Biochemist: The target is a PilT domain protein from Pseudomonadota, possibly a single domain of it: MGSGVGPLNFILDTNAVIYLQKGLLDETLPHGRIAISMISEIELRGFPGLVTDQETRLLRFLDSIQIIGLSHDIKEEAIRLRRDHRLKLPDAIIAATAITYGAVLLSNDEHLHGVTGLNCRKLALKQ

The starting design is a 64-residue minibinder: QSEEEIFQFFKNRFEILVFQTLTAEDFEKFFKSFLEYLREQTDSEEIIKYFIDKYERQLARLKQ

The two are predicted to dock like this:
């Protein structure tokens, strides 16, 4: 563990969690603390057609990571991102969470990779 | 880092590894990296054995 052990290191966007769930990553996640936004939890657990075995696996995964709610600072940053980068609301909140925590966003979304102030890293997919 | 903090961190990382892998082949491959990282963070044989035992159980489930 590095000198910043207390701070959050990495945020996954919603699609990154889906890639994990489906076994589509060609690598393990980087060393460090992993979290998601509460928005991603809502999107994952609220997906129509989620079957019992998938939900059980998802809930166990969610219990192993930090889930970050919408703080005042995250809200203000998301507002700025919506104006400046035309992000849809879920993406704005996820990016704002990463910026506010000084974390690296693990995401393959090209639109997020263009966001000023966001440290964004792609995940290796199989194939 | 206390041993308890290391143990809890790797317990959580192990669950991520379980979630991400659907095949025994991937699990063996990815666990090698997990174990290498764990050995860098602790010399505790009890902690290392705990995760090797968990690995063997999960691997057996995946081969079924």

Where do they meet?

Structural biologist: The binder's first helix lies against a hydrophobic patch of the target that includes Leu20, Ile34, Phe61 and Ile65, bordered by Arg57, Arg60 and Ser64. Its second helix follows the target's loop from Asp26 to His31. Both the structures and the changes in binding are computational predictions, not measurements. Each variant is compared with the parent, the best design so far.

Biochemist: The binder's Tyr37, in helix 2, rests on the target's His31. True or false: Tyr37Arg is predicted to weaken binding.

Structural biologist: False, predicted binding is stronger, and this becomes the parent. Arg37 still lies against His31, and the binder's Phe9 now joins it there. A flexible side chain may let the binder settle better around this loop.

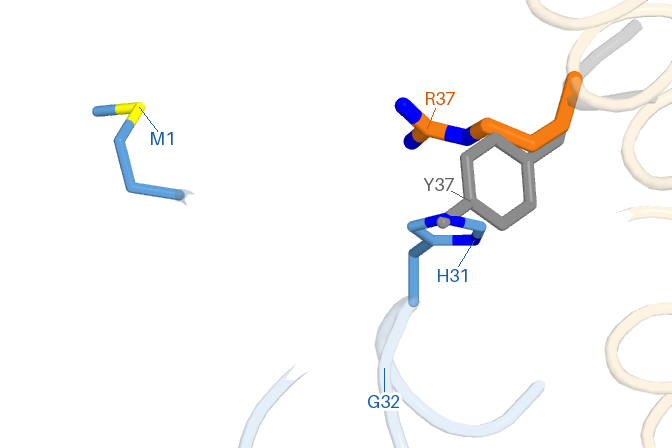
Tyr37Arg near the target's His31 and Gly32, with the old side chain gray, the new one orange and target residues blue. These views use one predicted model apiece and draw its polar contacts as dashes; the text counts only contacts that most of the models share.

Biochemist: In Ser2Thr/Phe9Tyr/Lys49Gln, only Phe9 has steady contacts to begin with, on the target's His31, Gly32 and Arg33. Is predicted binding preserved, improved or reduced?

Structural biologist: Preserved, so the parent stays. Tyr9 lies against the target's Met1 and Gly32 and hydrogen-bonds to the Gly32 backbone, perhaps offsetting the lost contacts. The other two positions remain uninvolved.

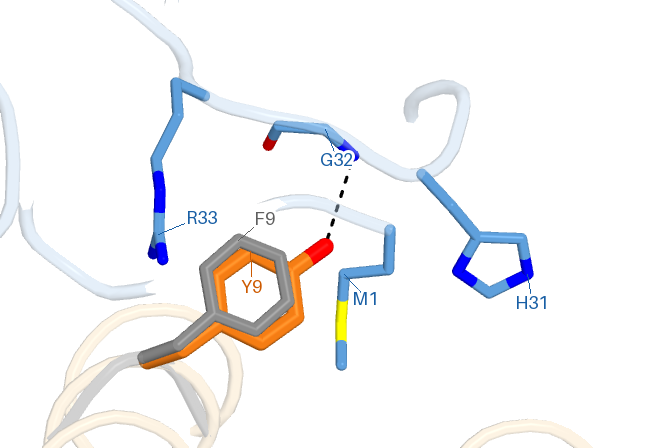
Phe9Tyr beside the target's Met1, His31, Gly32 and Arg33.

Biochemist: The binder's Gln1 only grazes the target's Gly4. Might Gln1Met be expected to bind more poorly?

Structural biologist: No, binding should be similar, and the mutation isn't kept. Met1 merely brushes the target's Arg33, so this end of the binder probably contributes little.

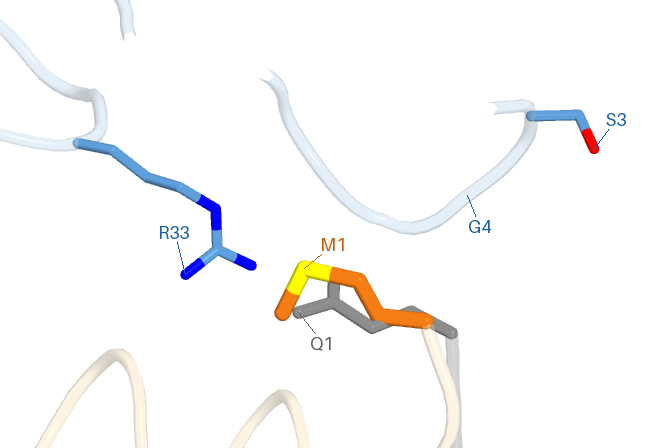
Gln1Met near the target's Ser3, Gly4 and Arg33.

Biochemist: Ser33, in the binder's helix 2, has no lasting contact. Does Ser33Val enhance predicted binding?

Structural biologist: No, it reduces it, and the parent stands. Val33 skims the target's Thr28, and the binder's Phe10 reaches the target's His31. These contacts don't explain the loss.

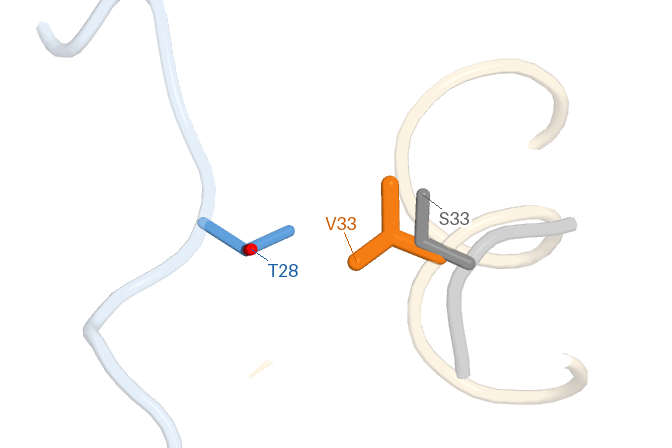
Ser33Val beside the target's Thr28.

Biochemist: Take Ser33Val/Phe34Glu/Gln41Asp. Ser33 and Phe34 make no steady contact, while Gln41 hydrogen-bonds to the target's His31. True or false: this is predicted to be a weaker binder.

Structural biologist: False, it is predicted to be stronger and becomes the parent. Val33, Glu34 and Asp41 only graze the target, around Thr28, Leu29 and His31. But the binder's Arg13 and Ile16 now pack against the target's Leu29, and Phe10 against His31, suggesting a snugger fit along the loop. Since valine alone was unfavorable, the gain presumably needs one or both of the other mutations.

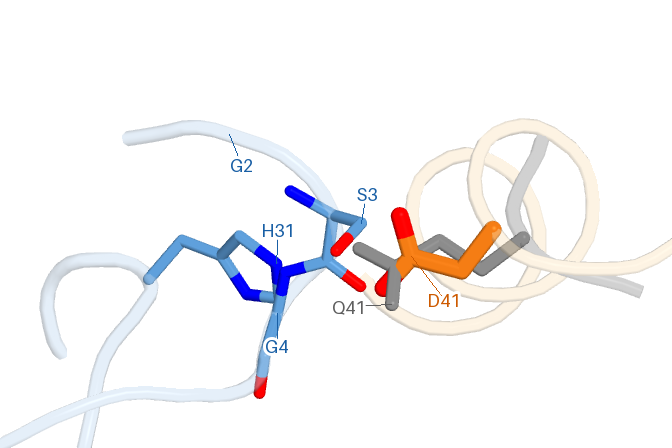
Gln41Asp near the target's Gly2, Ser3, Gly4 and His31.

Biochemist: The binder's Phe9 covers the target's His31, Gly32 and Arg33. Is predicted binding preserved, improved or reduced following Phe9Ile?

Structural biologist: Reduced, so Phe9 stays. Ile9 holds no steady contact, and the binder's Arg13 no longer packs against the target's Leu29. A shorter, branched side chain probably cannot span the loop as an aromatic ring does.

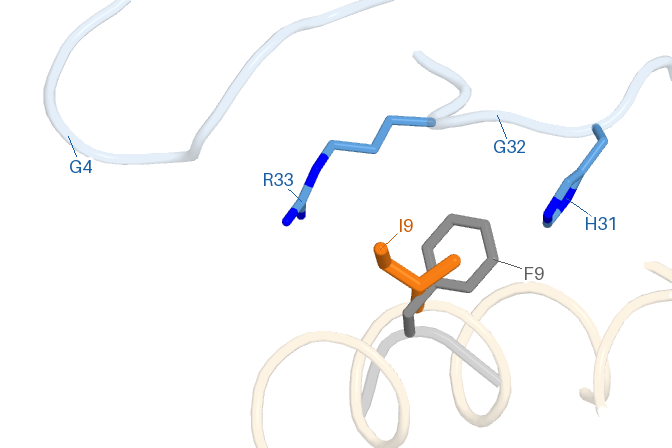
Phe9Ile beside the target's His31, Gly32 and Arg33.

Biochemist: The binder's Phe30 lies across the target's Asp26, Glu27 and Thr28. Might Phe30Glu be expected to bind more poorly?

Structural biologist: Yes, far poorer binding is expected, and it is dropped. Glu30 hydrogen-bonds to Thr28, but the ring's packing is gone, and a negative charge likely sits badly beside two acidic residues. Helix 1 loses contacts too, including that of Ile16 with the target's Phe61.

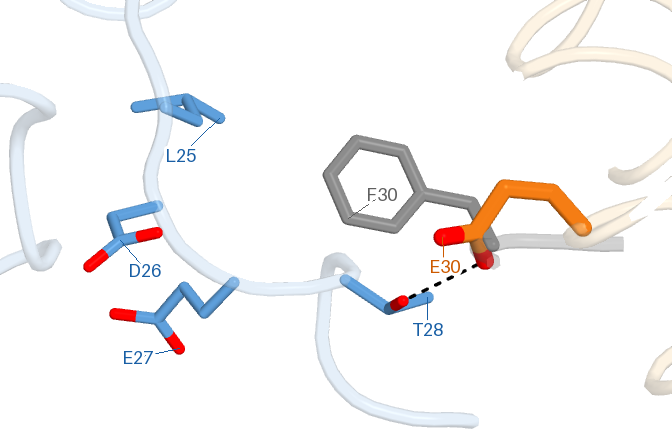
Phe30Glu beside the target's Asp26, Glu27 and Thr28.

Biochemist: Consider Ile6Ala/Glu15Arg/Val33Leu. Ile6 has no steady contact, Glu15 forms a salt bridge with the target's Arg60 and touches Ser64, and Val33 grazes Thr28. Does this enhance predicted binding?

Structural biologist: No, it reduces it, so we keep the parent. Arg15 still touches Ser64, but the salt bridge is lost, and neither Ala6 nor Leu33 engages the target. Reversing the charge near Arg60 is a plausible cause, though it isn't isolated here.

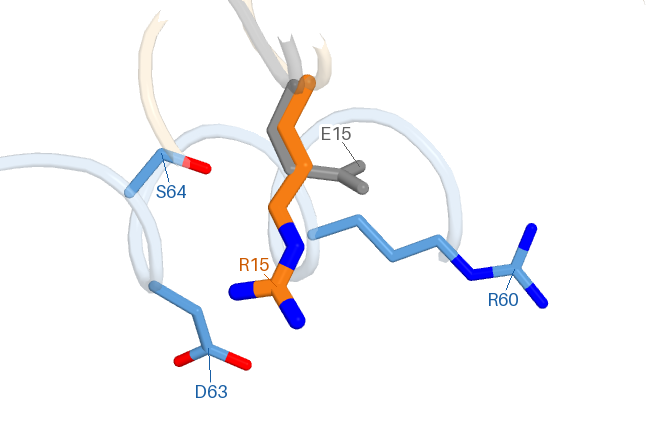
Glu15Arg near the target's Arg60, Asp63 and Ser64.

Biochemist: Asn12, in the binder's helix 1, sits against the target's Ser64. True or false: Asn12Lys is predicted to weaken binding.

Structural biologist: True, and by a lot, so Asn12 remains. Lys12 still meets Ser64, but the binder's Glu15 loses that contact, and Arg13 stops packing against the target's Leu29. A long, positive side chain may disturb how the helix sits.

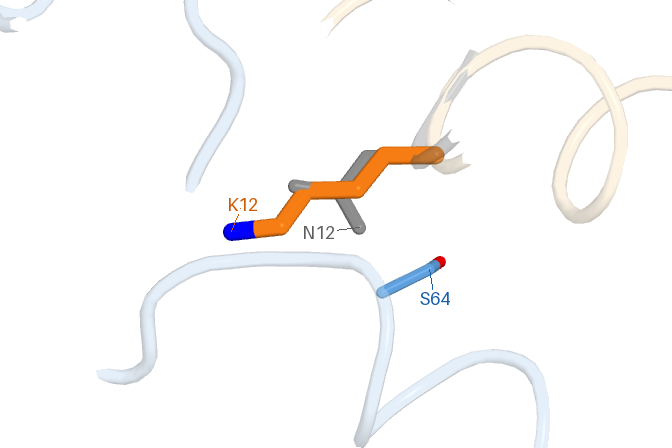
Asn12Lys beside the target's Ser64.

Biochemist: The binder's Ile16 nestles among the target's Leu29, Ile34, Phe61 and Ile65. Its Lys29 pairs with the target's Asp26, and its Glu34 brushes Thr28 and Leu29. Is predicted binding preserved, improved or reduced following Ile16Glu/Lys29Arg/Glu34Tyr?

Structural biologist: Sharply reduced, and the variant is discarded. No reliable bound arrangement emerges, so there are no new contacts to describe. Burying a charge in that hydrophobic pocket is the likeliest problem, but all three mutations could contribute.

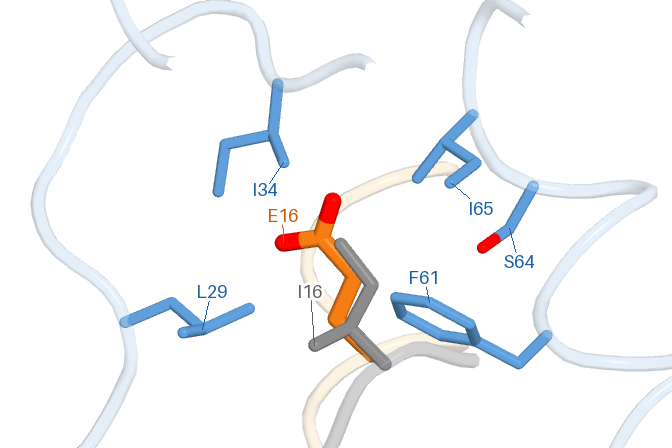
Ile16Glu with the target's Leu29, Ile34, Phe61 and Ile65.

Biochemist: Now Arg13Leu/Phe19Asn/Arg37Thr. Arg13 hydrogen-bonds to the target's backbone at Leu29, Pro30 and Gly32. Phe19 sits among the target's Val17, Leu20, Gln21, Arg57, Leu58 and Phe61. Arg37 touches His31 and, in this parent, hydrogen-bonds to Thr28 and the Leu29 backbone. Might poorer binding be expected?

Structural biologist: Yes, much poorer, and the parent stays. Again the binder cannot be placed with confidence. The variant removes both arginines that hold the loop and a large hydrophobic anchor, and their shares can't be separated.

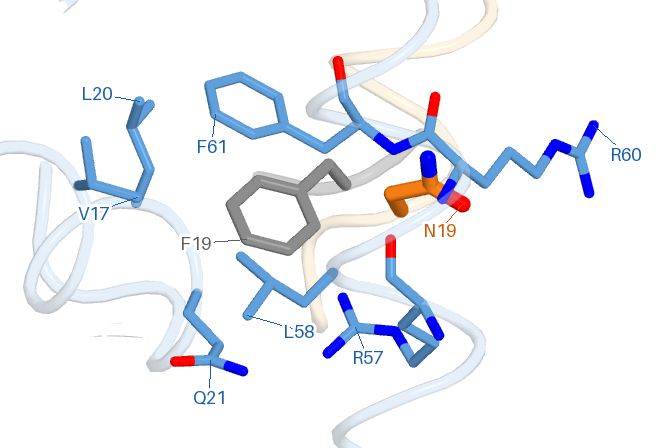
Phe19Asn, laid onto the parent's pose, among target residues including Leu20, Arg57, Leu58 and Phe61.

Biochemist: What about Ile16Val/Leu17His/Lys29Arg? Ile16 fills its hydrophobic pocket, Leu17 skims the target's Thr28, and Lys29 has its salt bridge to the target's Asp26. Does this enhance predicted binding?

Structural biologist: No, it greatly reduces it, and none of these is kept. Val16 retains the target's Leu29 and Phe61 but not Ile34 or Ile65. His17 gains a hydrogen bond to Thr28, while Arg29 loses the salt bridge. An underfilled pocket could be part of the cost.

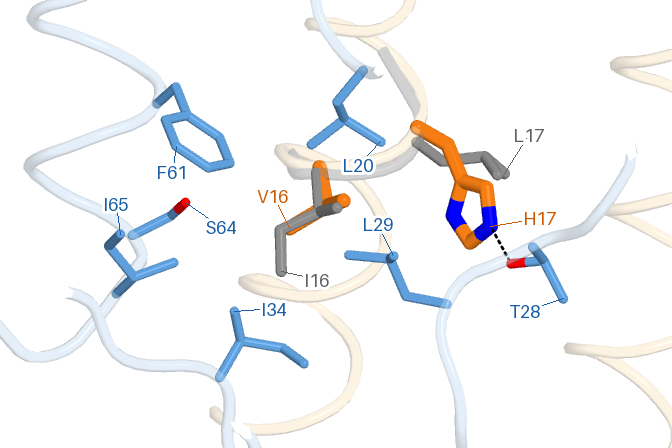
Ile16Val and Leu17His near the target's Thr28, Leu29, Ile34, Phe61 and Ile65.

Biochemist: Back to the binder's Asn12, against the target's Ser64. True or false: Asn12Arg is predicted to make a weaker binder.

Structural biologist: True, far weaker, so the parent is unchanged. Arg12 still touches Ser64, and the contacts offer no explanation. Taken with lysine, it suggests that length or positive charge is unwelcome here.

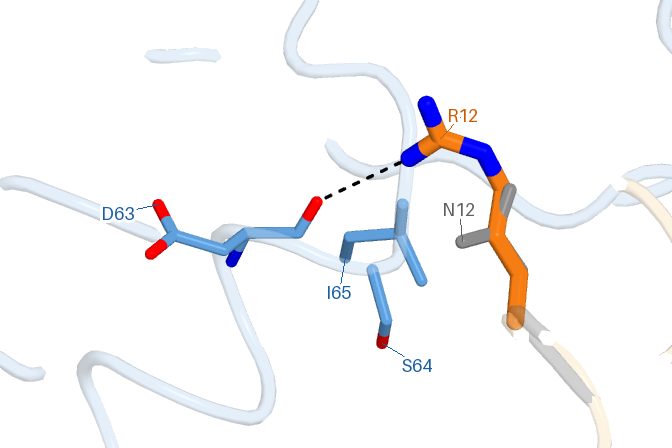
Asn12Arg beside the target's Asp63, Ser64 and Ile65.

Biochemist: In Phe9Ser/Ile16Met/Asp41Asn, Phe9 starts on the target's His31 to Arg33 stretch, Ile16 in its pocket, and Asp41 just within reach of His31. Is predicted binding preserved, improved or reduced?

Structural biologist: Heavily reduced, and the variant is set aside. Ser9 and Asn41 make no steady contact, and Met16 keeps only the target's Ile34 and Phe61. The binder's Arg13 also loses its hydrogen bond to the target's Gly32. Losing the ring probably contributes, as with Phe9Ile, but needn't be the whole reason.

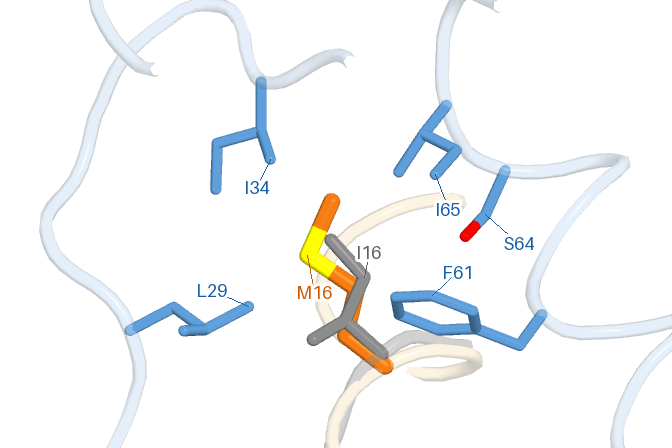
Ile16Met among the target's Leu29, Ile34, Phe61 and Ile65.

Biochemist: The binder's Arg13 and Arg37 hydrogen-bond to the target's loop, and its Leu22 rests on the target's Lys22 and Gly23. Might Arg13Gln/Leu22Ala/Arg37Tyr be expected to bind more poorly?

Structural biologist: Yes, much poorer binding is expected, so the parent holds. Gln13 only brushes the target's Gly32, Ala22 loses contact, and Tyr37 touches His31 without the hydrogen bonds. Arginine's reach and multiple donors probably suit exposed backbone carbonyls, although the three mutations are confounded.

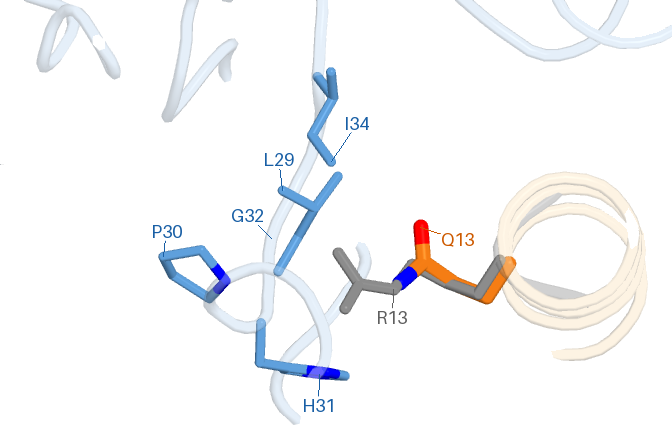
Arg13Gln beside the target's Leu29, Pro30, His31 and Gly32.

Biochemist: The binder's Val33 is in marginal contact with the target's Thr28. Does Val33Ile enhance predicted binding?

Structural biologist: No, it is essentially unaltered, and Val33 stays. Ile33 packs more fully against Thr28, but this contact appears to add little.

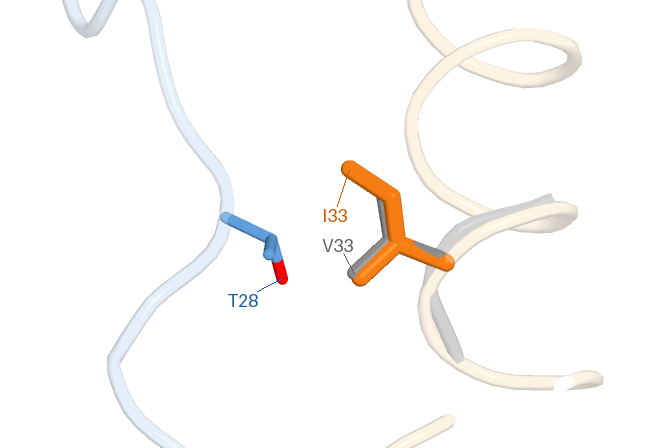
Val33Ile beside the target's Thr28.

Biochemist: The binder's Asp26 forms a salt bridge with the target's Lys126. True or false: Asp26Trp is predicted to weaken binding.

Structural biologist: False; predicted binding barely shifts, and the parent is retained. Trp26 lies against the target's Asp26 and Lys126. Either the new packing compensates, or the salt bridge was worth little.

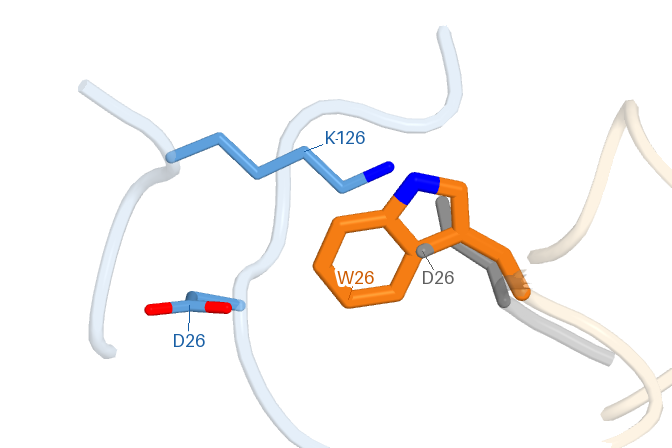
The binder's Asp26Trp near the target's Asp26 and Lys126.

Biochemist: Leu17 grazes the target's Thr28, Phe19 occupies the pocket between Leu20 and Phe61, and Phe30 covers Asp26 to Thr28. Is predicted binding preserved, improved or reduced following Leu17Val/Phe19Leu/Phe30Glu?

Structural biologist: Greatly reduced, so it isn't adopted. The binder shifts position, with Val17 and Glu30 making no steady contact and Leu19 reaching only the target's Leu20, Arg57 and Phe61. Phe30Glu alone was already very costly, so we can't tell how much the smaller Leu19 matters.

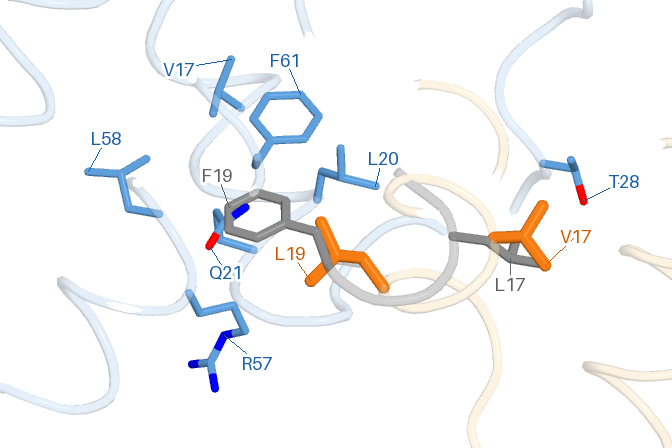
Phe19Leu and Leu17Val near target residues including Leu20, Thr28, Arg57 and Phe61.

Biochemist: Which design comes out best overall?

Structural biologist: The one carrying Ser33Val/Phe34Glu/Tyr37Arg/Gln41Asp. It is predicted to bind far better than the start, with a confidently modelled interface. Its sequence is: QSEEEIFQFFKNRFEILVFQTLTAEDFEKFFKVELERLREDTDSEEIIKYFIDKYERQLARLKQ

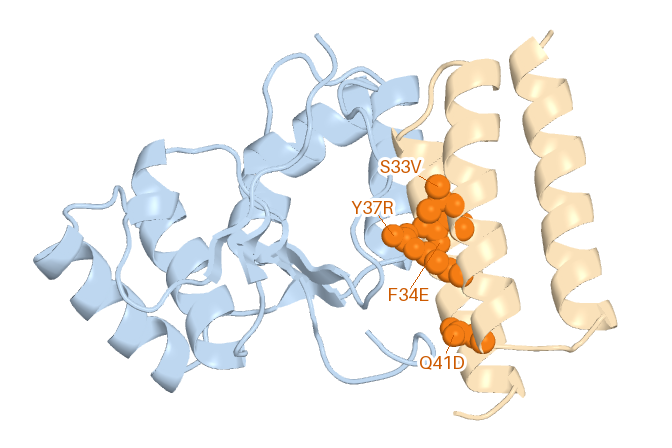
The final complex, with the target pale blue, the binder pale orange and side chains that differ from the start as orange spheres.

Biochemist: So what does this target want from a binder?

Structural biologist: The predictions favor hydrophobic anchors alongside a polar grip on the loop. Ile16 and Phe19 fill the patch around the target's Phe61, and Arg13 bonds to the loop backbone, though these three were only changed in combinations. Single mutations support an aromatic ring at binder position 9 over the target's His31 and Gly32, phenylalanine over glutamate at 30, and arginine over tyrosine at 37. Position 12 seems to suit a compact, neutral residue, and 15 probably an acid facing the target's Arg60. Val33, Glu34 and Asp41 are favored as a set, while positions 1 and 26 look tolerant.

The predictions argue against lysine or arginine at 12, a negative charge beside the target's Asp26 and Glu27 at 30, and, less directly, smaller or polar side chains at 16 and 19.